The target is the addiction module toxin RelE, from bacteria.

Target sequence: MSRRIVFRPEAEDDVLEVRQWYESRRAGLGNEFGQAVDALMTRIGANPFLFQRVHLETRRAVLSDFPYAIYFRPTDDEIVVLAVHGRQDPSRWRTRA

Starting binder sequence: SRALRRFKIAIKYAAANRKRFLDERKRGGPGLEKARRAFEDALEILGRMLARFLESVEEALRQ

Computed backbone of the complex, before any changes:
């Protein structure tokens, strides 16, 4: 019934890079970003099809407190996270789709 | 290598979170548990990046 969440290595890299960037700006901010990603993934897991398709089966969910979006593809048993990066930059996730 | 680069970033992130945790421990304030969990999260990330780095070295040595 519920789908497993799987981050592609490139998407894990995206999150780590953004976490470190925010942490370098202010102690604790990297953790806040990580928590925001986790919270949005919970919402995606609950109903992935509420999020707008942006290319083929790839869907986009926008973080409310950070200028980043999560790009993912739901399958029968997984939600595959392809990328996490700036809300207006489609180039990275398109090559990963 | 990308695996080495990611491992280096994870070390830096864990070091920053370790410092925050130790500072909160000295303070004894209400943020201690949150800082501890953030440090634990950073260590989990570090462990994954180390494993990927070691795997990349093993692959290189086989070739």
């Amino acid at each position: 019934m519920s789908r497993r969440i799987v981050f592609r290595p490139e998407a894990e890299d995206d999150v780590l890079e953004v976490r470190q960037w925010y942490e370098s700006r202010r102690a604790g901010l990297g953790n806040e970003f990580g928590q925001a990603v986790d919270a949005l993934m919970t919402r995606i897991g609950a109903n992935p099809f509420l999020f707008q398709r942006v290319h083929l089966e790839t869907r986009r969910a926008v973080l409310s407190d950070f200028p980043y979006a999560i790009y993912f593809r739901p399958t029968d048993d997984e939600i595959v996270v392809l990328a996490v990066h700036g809300r207006q930059d489609p180039s990275r996730w398109r090559t990963r789709a | 290598s990308r695996a080495l680069r990611r491992f280096k970033i994870a070390i830096k992130y864990a070091a920053a979170n370790r410092k925050r945790f130790l500072d909160e421990r000295k303070r004894g304030g209400p943020g201690l548990e949150k800082a501890r969990r953030a440090f634990e999260d950073a260590l989990e990330i570090l462990g994954r990046m180390l494993a990927r780095f070691l795997e990349s070295v093993e692959e290189a040595l086989r070739q």

All structures and binding effects described here are computed rather than measured, and the predictions may be mistaken.

## Variant 1: I9T and A38F

Swapping I9T and A38F into the starting binder is predicted to destabilize the complex. On the binder's first helix, T9 still lies against target L16 and Q20, but offers less hydrophobic surface than isoleucine. On the second helix, F38 keeps the contact with target N31 and extends to Q35. Binder Y13 and N17 gain hydrogen bonds to target N31, while binder R20 leaves target G28. Poorer packing at position 9 or crowding at 38 could outweigh the gains. The starting design remains the current lead.

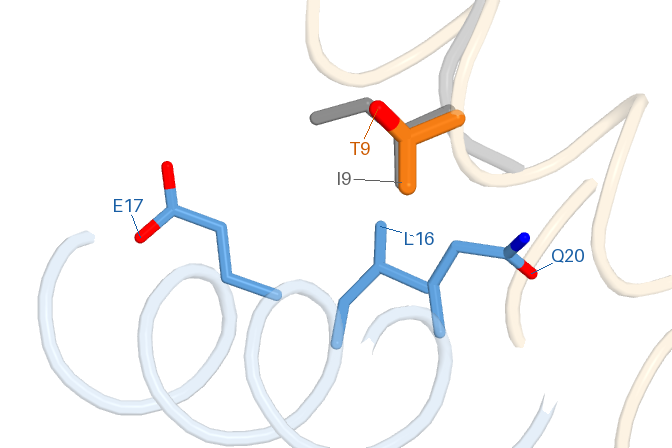
Binder swap I9T beside target L16, E17 and Q20, with the old side chain in gray, the new one in orange and target residues in blue. In every panel, a dashed line is a polar contact in that particular model; the text counts only contacts that most of the models share.

## Variant 2: A16S and F39L

With A16S and F39L, the prediction is a less stable complex. Binder A16 only grazes target E23, and serine merely brushes E23 and Q20 without forming a hydrogen bond. Neither residue at binder position 39 makes lasting contact with the target, and binder R2 gains a salt bridge to target D13. These contacts do not explain the loss, though the smaller leucine might support the binder's own fold less well. Neither swap is kept.

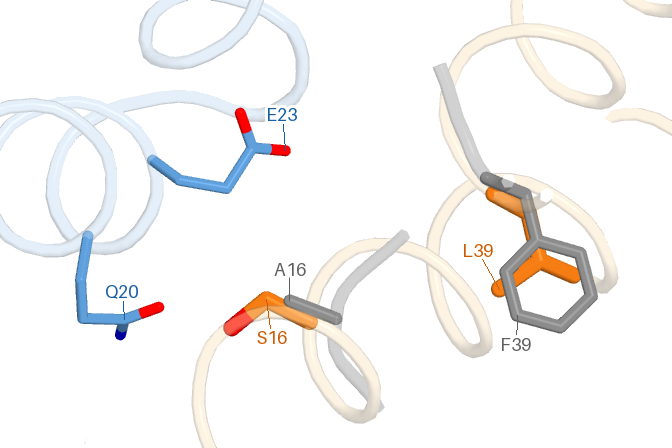
Binder swaps A16S and F39L, with target Q20 and E23.

## Variant 3: R20Q and R52Y

The pair R20Q and R52Y is predicted to destabilize the complex greatly. In the current lead, binder R20 rests on the target loop at A27 and G28, while binder R52, at the other end of the interface, forms a salt bridge with target E12. The variant cannot be placed reliably, so its new contacts are unknown. Tyrosine cannot supply the positive charge that suits E12, a plausible cause, though the two swaps are not separated. The current lead stands.

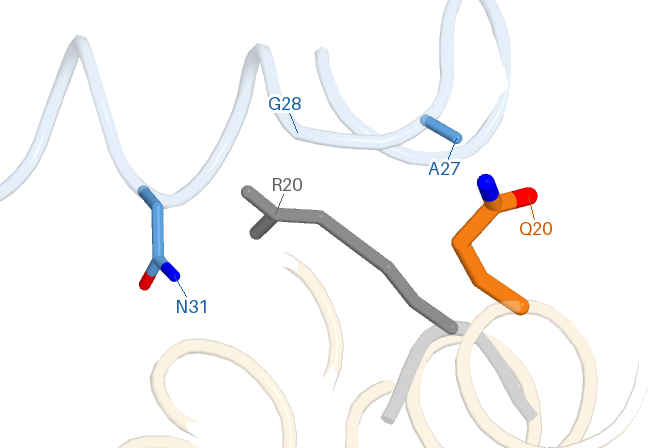
Binder swap R20Q, with target A27, G28 and N31.

## Variant 4: R48W and R52S

Combining R48W with R52S brings a large predicted loss of stability. Both arginines project from the binder's second helix and pair with target E12. The model finds no dependable binding position once they are gone. A bulky tryptophan and a short serine would leave that carboxylate without either of its positive partners, which may account for the result. Both swaps are dropped.

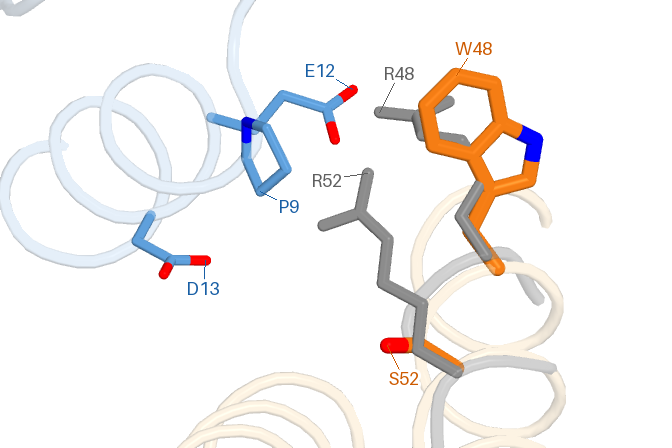
Binder swaps R48W and R52S laid onto the earlier design's pose, with target P9, E12 and D13.

## Variant 5: R48K and R52K

R48K and R52K together are predicted to leave the complex far less stable. Both positions stay positive, yet the salt bridges to target E12 give way to an uncertain binding arrangement. Charge alone therefore seems insufficient. Arginine reaches farther than lysine, and its flat guanidinium group can donate paired hydrogen bonds to a carboxylate, so at least one of these positions may depend on that geometry. The current lead keeps its arginines.

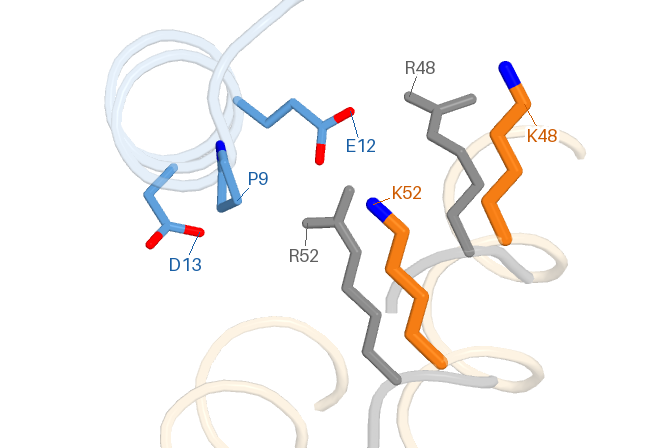
Binder swaps R52K and R48K, with target P9, E12 and D13.

## Variant 6: R5V and A38R

Introducing R5V and A38R sharply destabilizes the modelled complex. Binder R5 normally forms a salt bridge with target E17, and binder A38 fits against target N31. No trustworthy placement emerges for the variant. Valine cannot make the ionic contact, and arginine may be too large for the space alanine occupies, an idea consistent with the earlier A38F variant. Either swap could be responsible, and neither is carried forward.

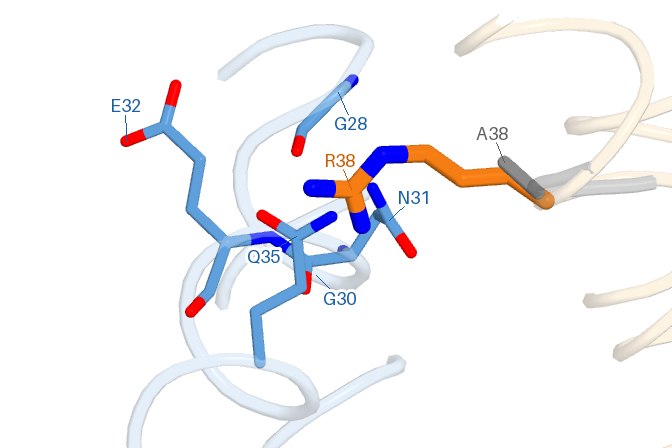
Binder swap A38R laid onto the earlier design's pose, with target G28, G30, N31, E32 and Q35.

## Variant 7: R5N and N17S

For R5N with N17S, the predicted destabilization is large. Binder N17 has only a glancing contact with target E23 in the current lead, whereas R5 supplies the salt bridge to target E17. The variant's position on the target is unresolved. Since both variants lacking R5 fare so poorly, its long, charged side chain probably matters, although neither changes it alone. The starting design is still the current lead.

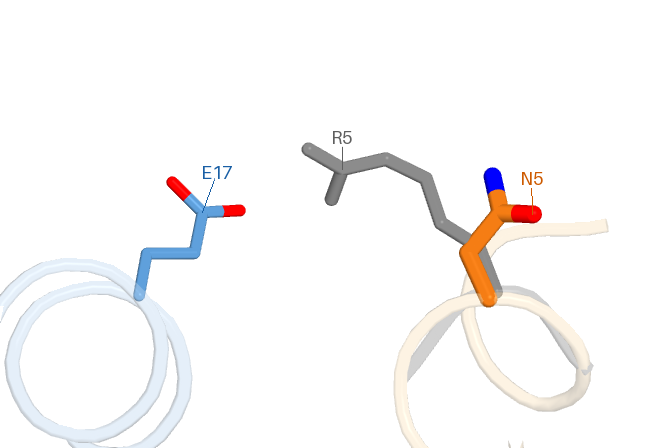
Binder swap R5N laid onto the earlier design's pose, with target E17.

## Variant 8: K12L and D41E

The swaps K12L and D41E are predicted to stabilize the complex. On the binder's second helix, D41 only skims target N31, but the longer glutamate reaches target R19 and forms a salt bridge, at the price of approaching the negative target D38. On the first helix, L12 makes less contact with target Q20 than lysine does. Binder R2 also gains a salt bridge to target D13. The new charge pairs may help, as may the strong helix preference of leucine and glutamate, but neither swap can be credited alone. This variant becomes the current lead.

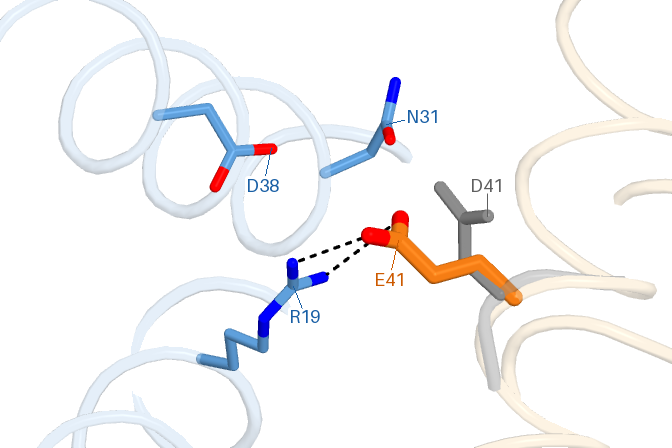
Binder swap D41E, with target R19, N31 and D38.

## Variant 9: R6M and A16S

Adding R6M and A16S gives a large predicted gain in stability. Binder R6 lies against target D13 and forms a salt bridge with it. Methionine gives up the charge but spreads across target D13, L16 and E17, and its flexible, nonpolar chain plausibly suits the leucine and the carbon stems of the two acids. Binder S16 now sits against target E23 and hydrogen bonds to it, while binder Y13 gains a hydrogen bond to the target G30 backbone.

A16S makes no such bond in variant 2, so its effect appears to depend on the surrounding sequence. Both swaps join K12L and D41E in the current lead.

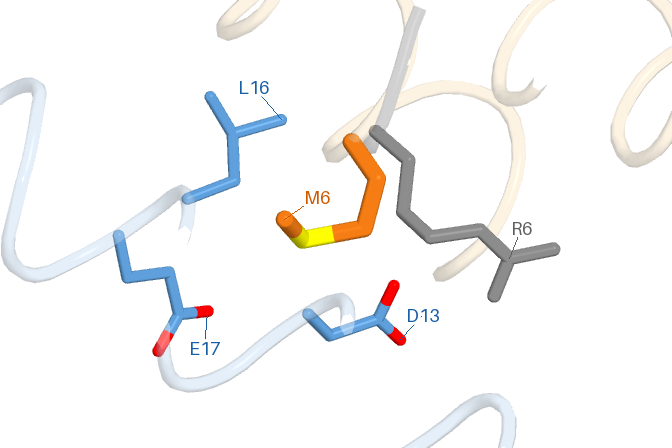
Binder swap R6M, with target D13, L16 and E17.

## Variant 10: M6F and E41V

M6F and E41V leave predicted stability essentially unchanged. Binder F6 covers target D13 and E17 but misses L16. Binder V41 hardly reaches target R19, removing both the salt bridge and the likely repulsion from target D38. Binder Y13 loses its bond to target G30, and binder S16 no longer nestles against target E23. The contacts do not show why these losses are tolerated, though the attraction and repulsion at position 41 may roughly cancel. The current lead is retained.

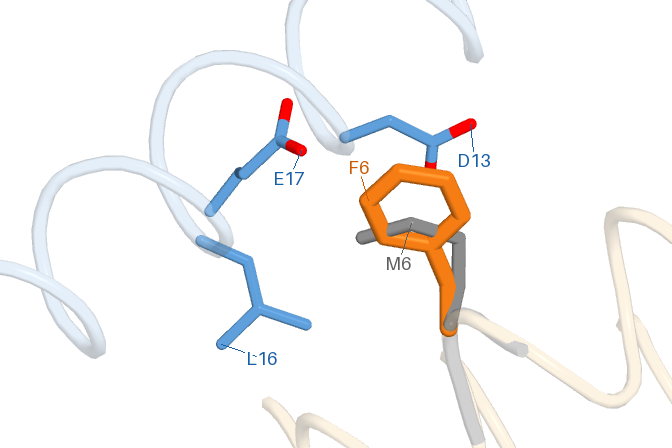
Binder swap M6F, with target D13, L16 and E17.

## Variant 11: R2N and M6R

A much less stable complex is predicted for R2N with M6R. Binder R2 pairs with target D13 despite lying near the positive target R96, while asparagine has no persistent contact. The restored binder R6 forms salt bridges with target D13 and E17 but leaves L16. Farther along the helix, binder S16 loses its hold on target E23, and binder Y13 its bond to target G30. The added salt bridges evidently do not compensate, perhaps because position 6 favors a nonpolar side chain or because R2 is missed. Neither swap is kept.

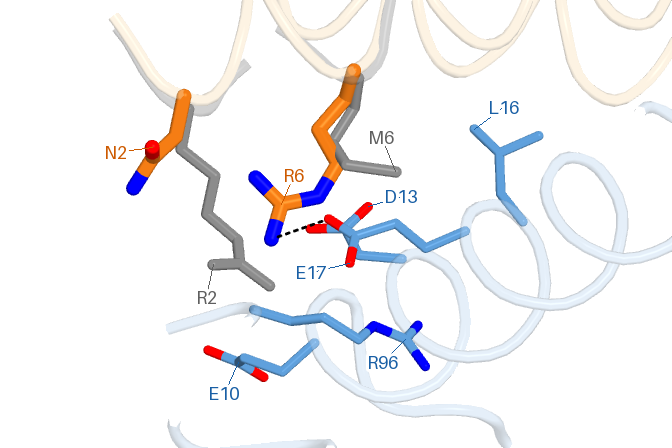
Binder swaps M6R and R2N, with target E10, D13, L16, E17 and R96.

## Variant 12: R20N and E41M

With R20N and E41M, the complex is predicted to be about as stable as before. In the current lead, binder R20 forms a salt bridge with target E23 and lies over A27 and G28; the shorter asparagine touches only A27. Binder M41 just brushes target R19. The contacts of binder S16 with target E23 also disappear, as does the bond from binder Y13 to target G30.

None of these interactions seems indispensable, although relief of the repulsion from target D38 could mask a cost. Tolerance at position 20 also points toward R52Y as the larger problem in variant 3. The current lead stays.

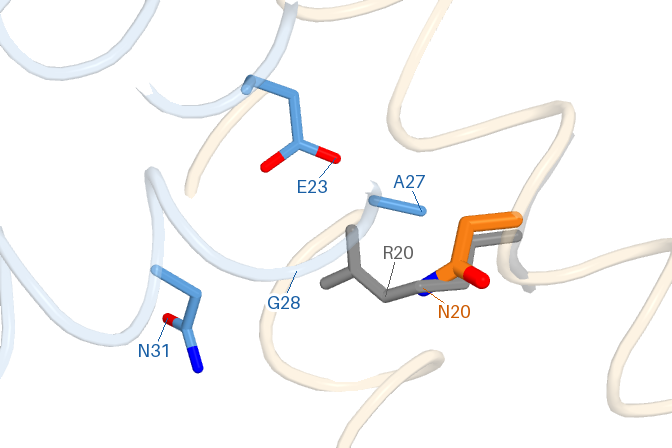
Binder swap R20N, with target E23, A27, G28 and N31.

## Variant 13: Y13H and K34R

Y13H paired with K34R is predicted to destabilize the complex severely. Binder Y13 lies among target L16, R19, Q20, E23 and G30, with hydrogen bonds that include those to R19 and the backbone of G30 and N31. Binder K34, by contrast, only grazes target N31. The variant has no reliable docked arrangement. Histidine is smaller and lacks tyrosine's distant hydroxyl, so failure to fill this site is the likelier explanation, though K34R is not tested alone. Both swaps are set aside.

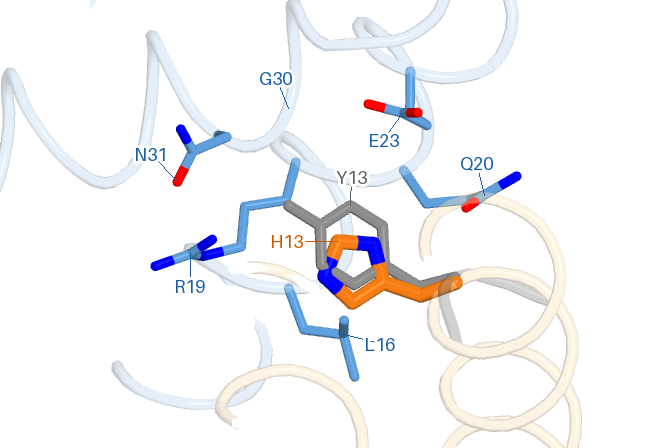
Binder swap Y13H laid onto the earlier design's pose, with target L16, R19, Q20, E23, G30 and N31.

## Variant 14: R2Y and M6I

Making R2Y and M6I lowers the predicted stability of the complex. Binder Y2 rests on target D13 and hydrogen bonds to it, replacing a salt bridge with a neutral contact. Binder I6 touches target D13 and E17 but not L16, and binder S16 loses its hydrogen bond to target E23. Since the M6F variant also misses L16 without a net penalty, that loss is unlikely to be the whole cause. The missing charge at position 2 or isoleucine's branched shape may contribute. The current lead is unchanged.

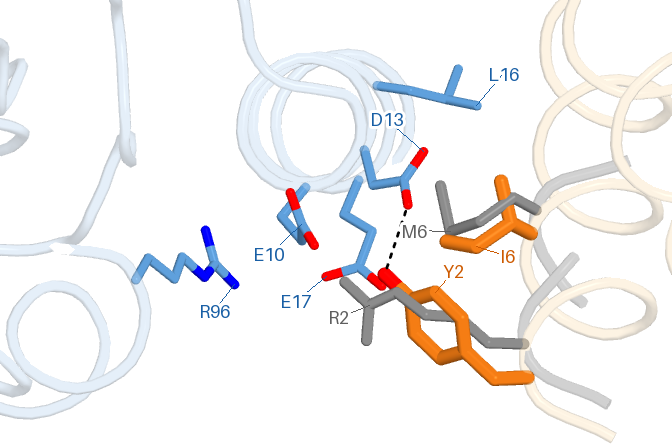
Binder swaps M6I and R2Y, with target E10, D13, L16, E17 and R96.

## Variant 15: L12R and R52W

The predicted effect of L12R and R52W is strong destabilization. Binder L12 makes only marginal contact with target Q20, while binder R52 forms salt bridges with target E12 and D13 in the current lead. Where the variant would sit is uncertain. Tryptophan cannot balance these acids, and every variant that replaces R52 suffers a large predicted loss, which implicates that position even though another swap always accompanies it. Neither swap is adopted.

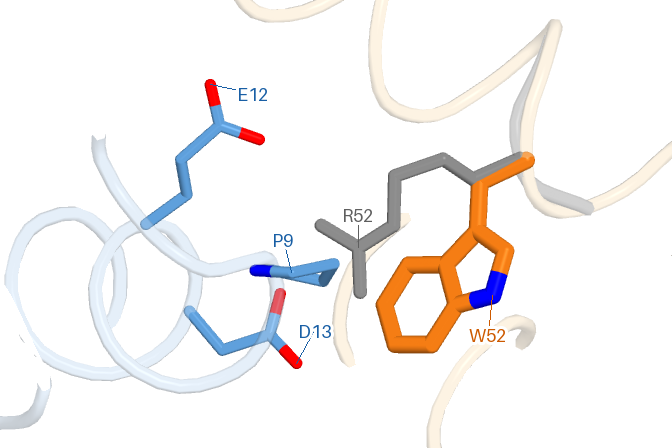
Binder swap R52W laid onto the earlier design's pose, with target P9, E12 and D13.

## Variant 16: E41R and R48K

E41R with R48K makes no appreciable difference to predicted stability. Binder K48 preserves the salt bridge to target E12 and also lies against it, which suggests that R52K is the more damaging swap in variant 5, albeit in a different background. Binder R41 trades the salt bridge with target R19 for a like-charge encounter, while removing the one with target D38. Tolerance of this reversal argues that the E41 salt bridge contributes little overall. The current lead holds.

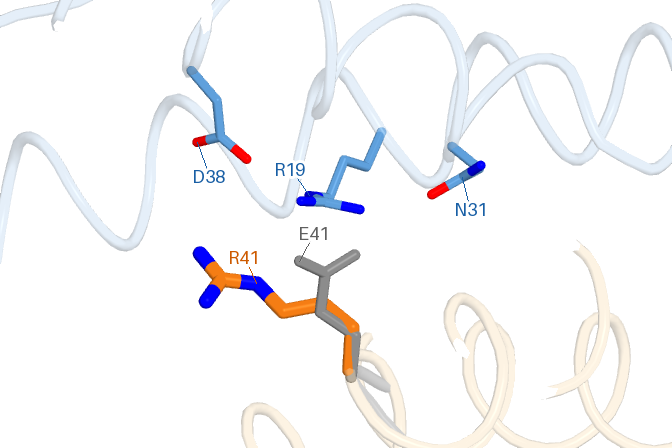
Binder swap E41R, with target R19, N31 and D38.

## What the predictions favor

The best design overall is variant 9, which carries R6M, K12L, A16S and D41E and is predicted to form a far more stable complex than the starting binder.

Final binder sequence: SRALRMFKIAILYAASNRKRFLDERKRGGPGLEKARRAFEEALEILGRMLARFLESVEEALRQ

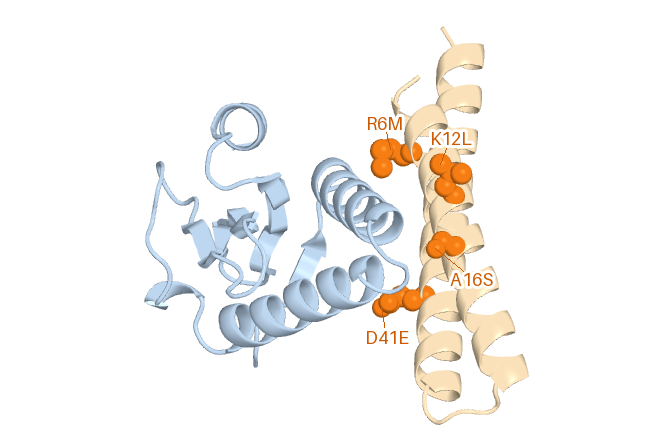
The whole final complex, with the target in pale blue, the binder in pale orange and side chains that differ from the start as orange spheres.

The predictions favor positive side chains facing the target's acidic helix surface. Binder R52 against target E12 and D13, and binder R5 against target E17, have the strongest support. Binder R2 at target D13 also appears useful, while binder position 48 accepts arginine or lysine opposite target E12. Because the swaps come in pairs, these assignments are inferences.

Between the charges, the favored binder side chains are nonpolar: methionine or possibly phenylalanine at 6, with I9 and the untested I45 and M49 gathered around target L16. Binder position 13 appears to need tyrosine's ring and hydroxyl to span the site from target R19 to N31, and position 38 seems best kept small against N31. Binder S16 can hydrogen bond to target E23, though that bond looks dispensable, and binder positions 20 and 41 appear more permissive.

The changes to avoid, on these predictions, are replacing binder R52 even with lysine, neutralizing R5, shrinking Y13 and adding bulk at 38. Extra salt bridges are not reliably a gain, particularly where they displace nonpolar packing or bring a like charge close.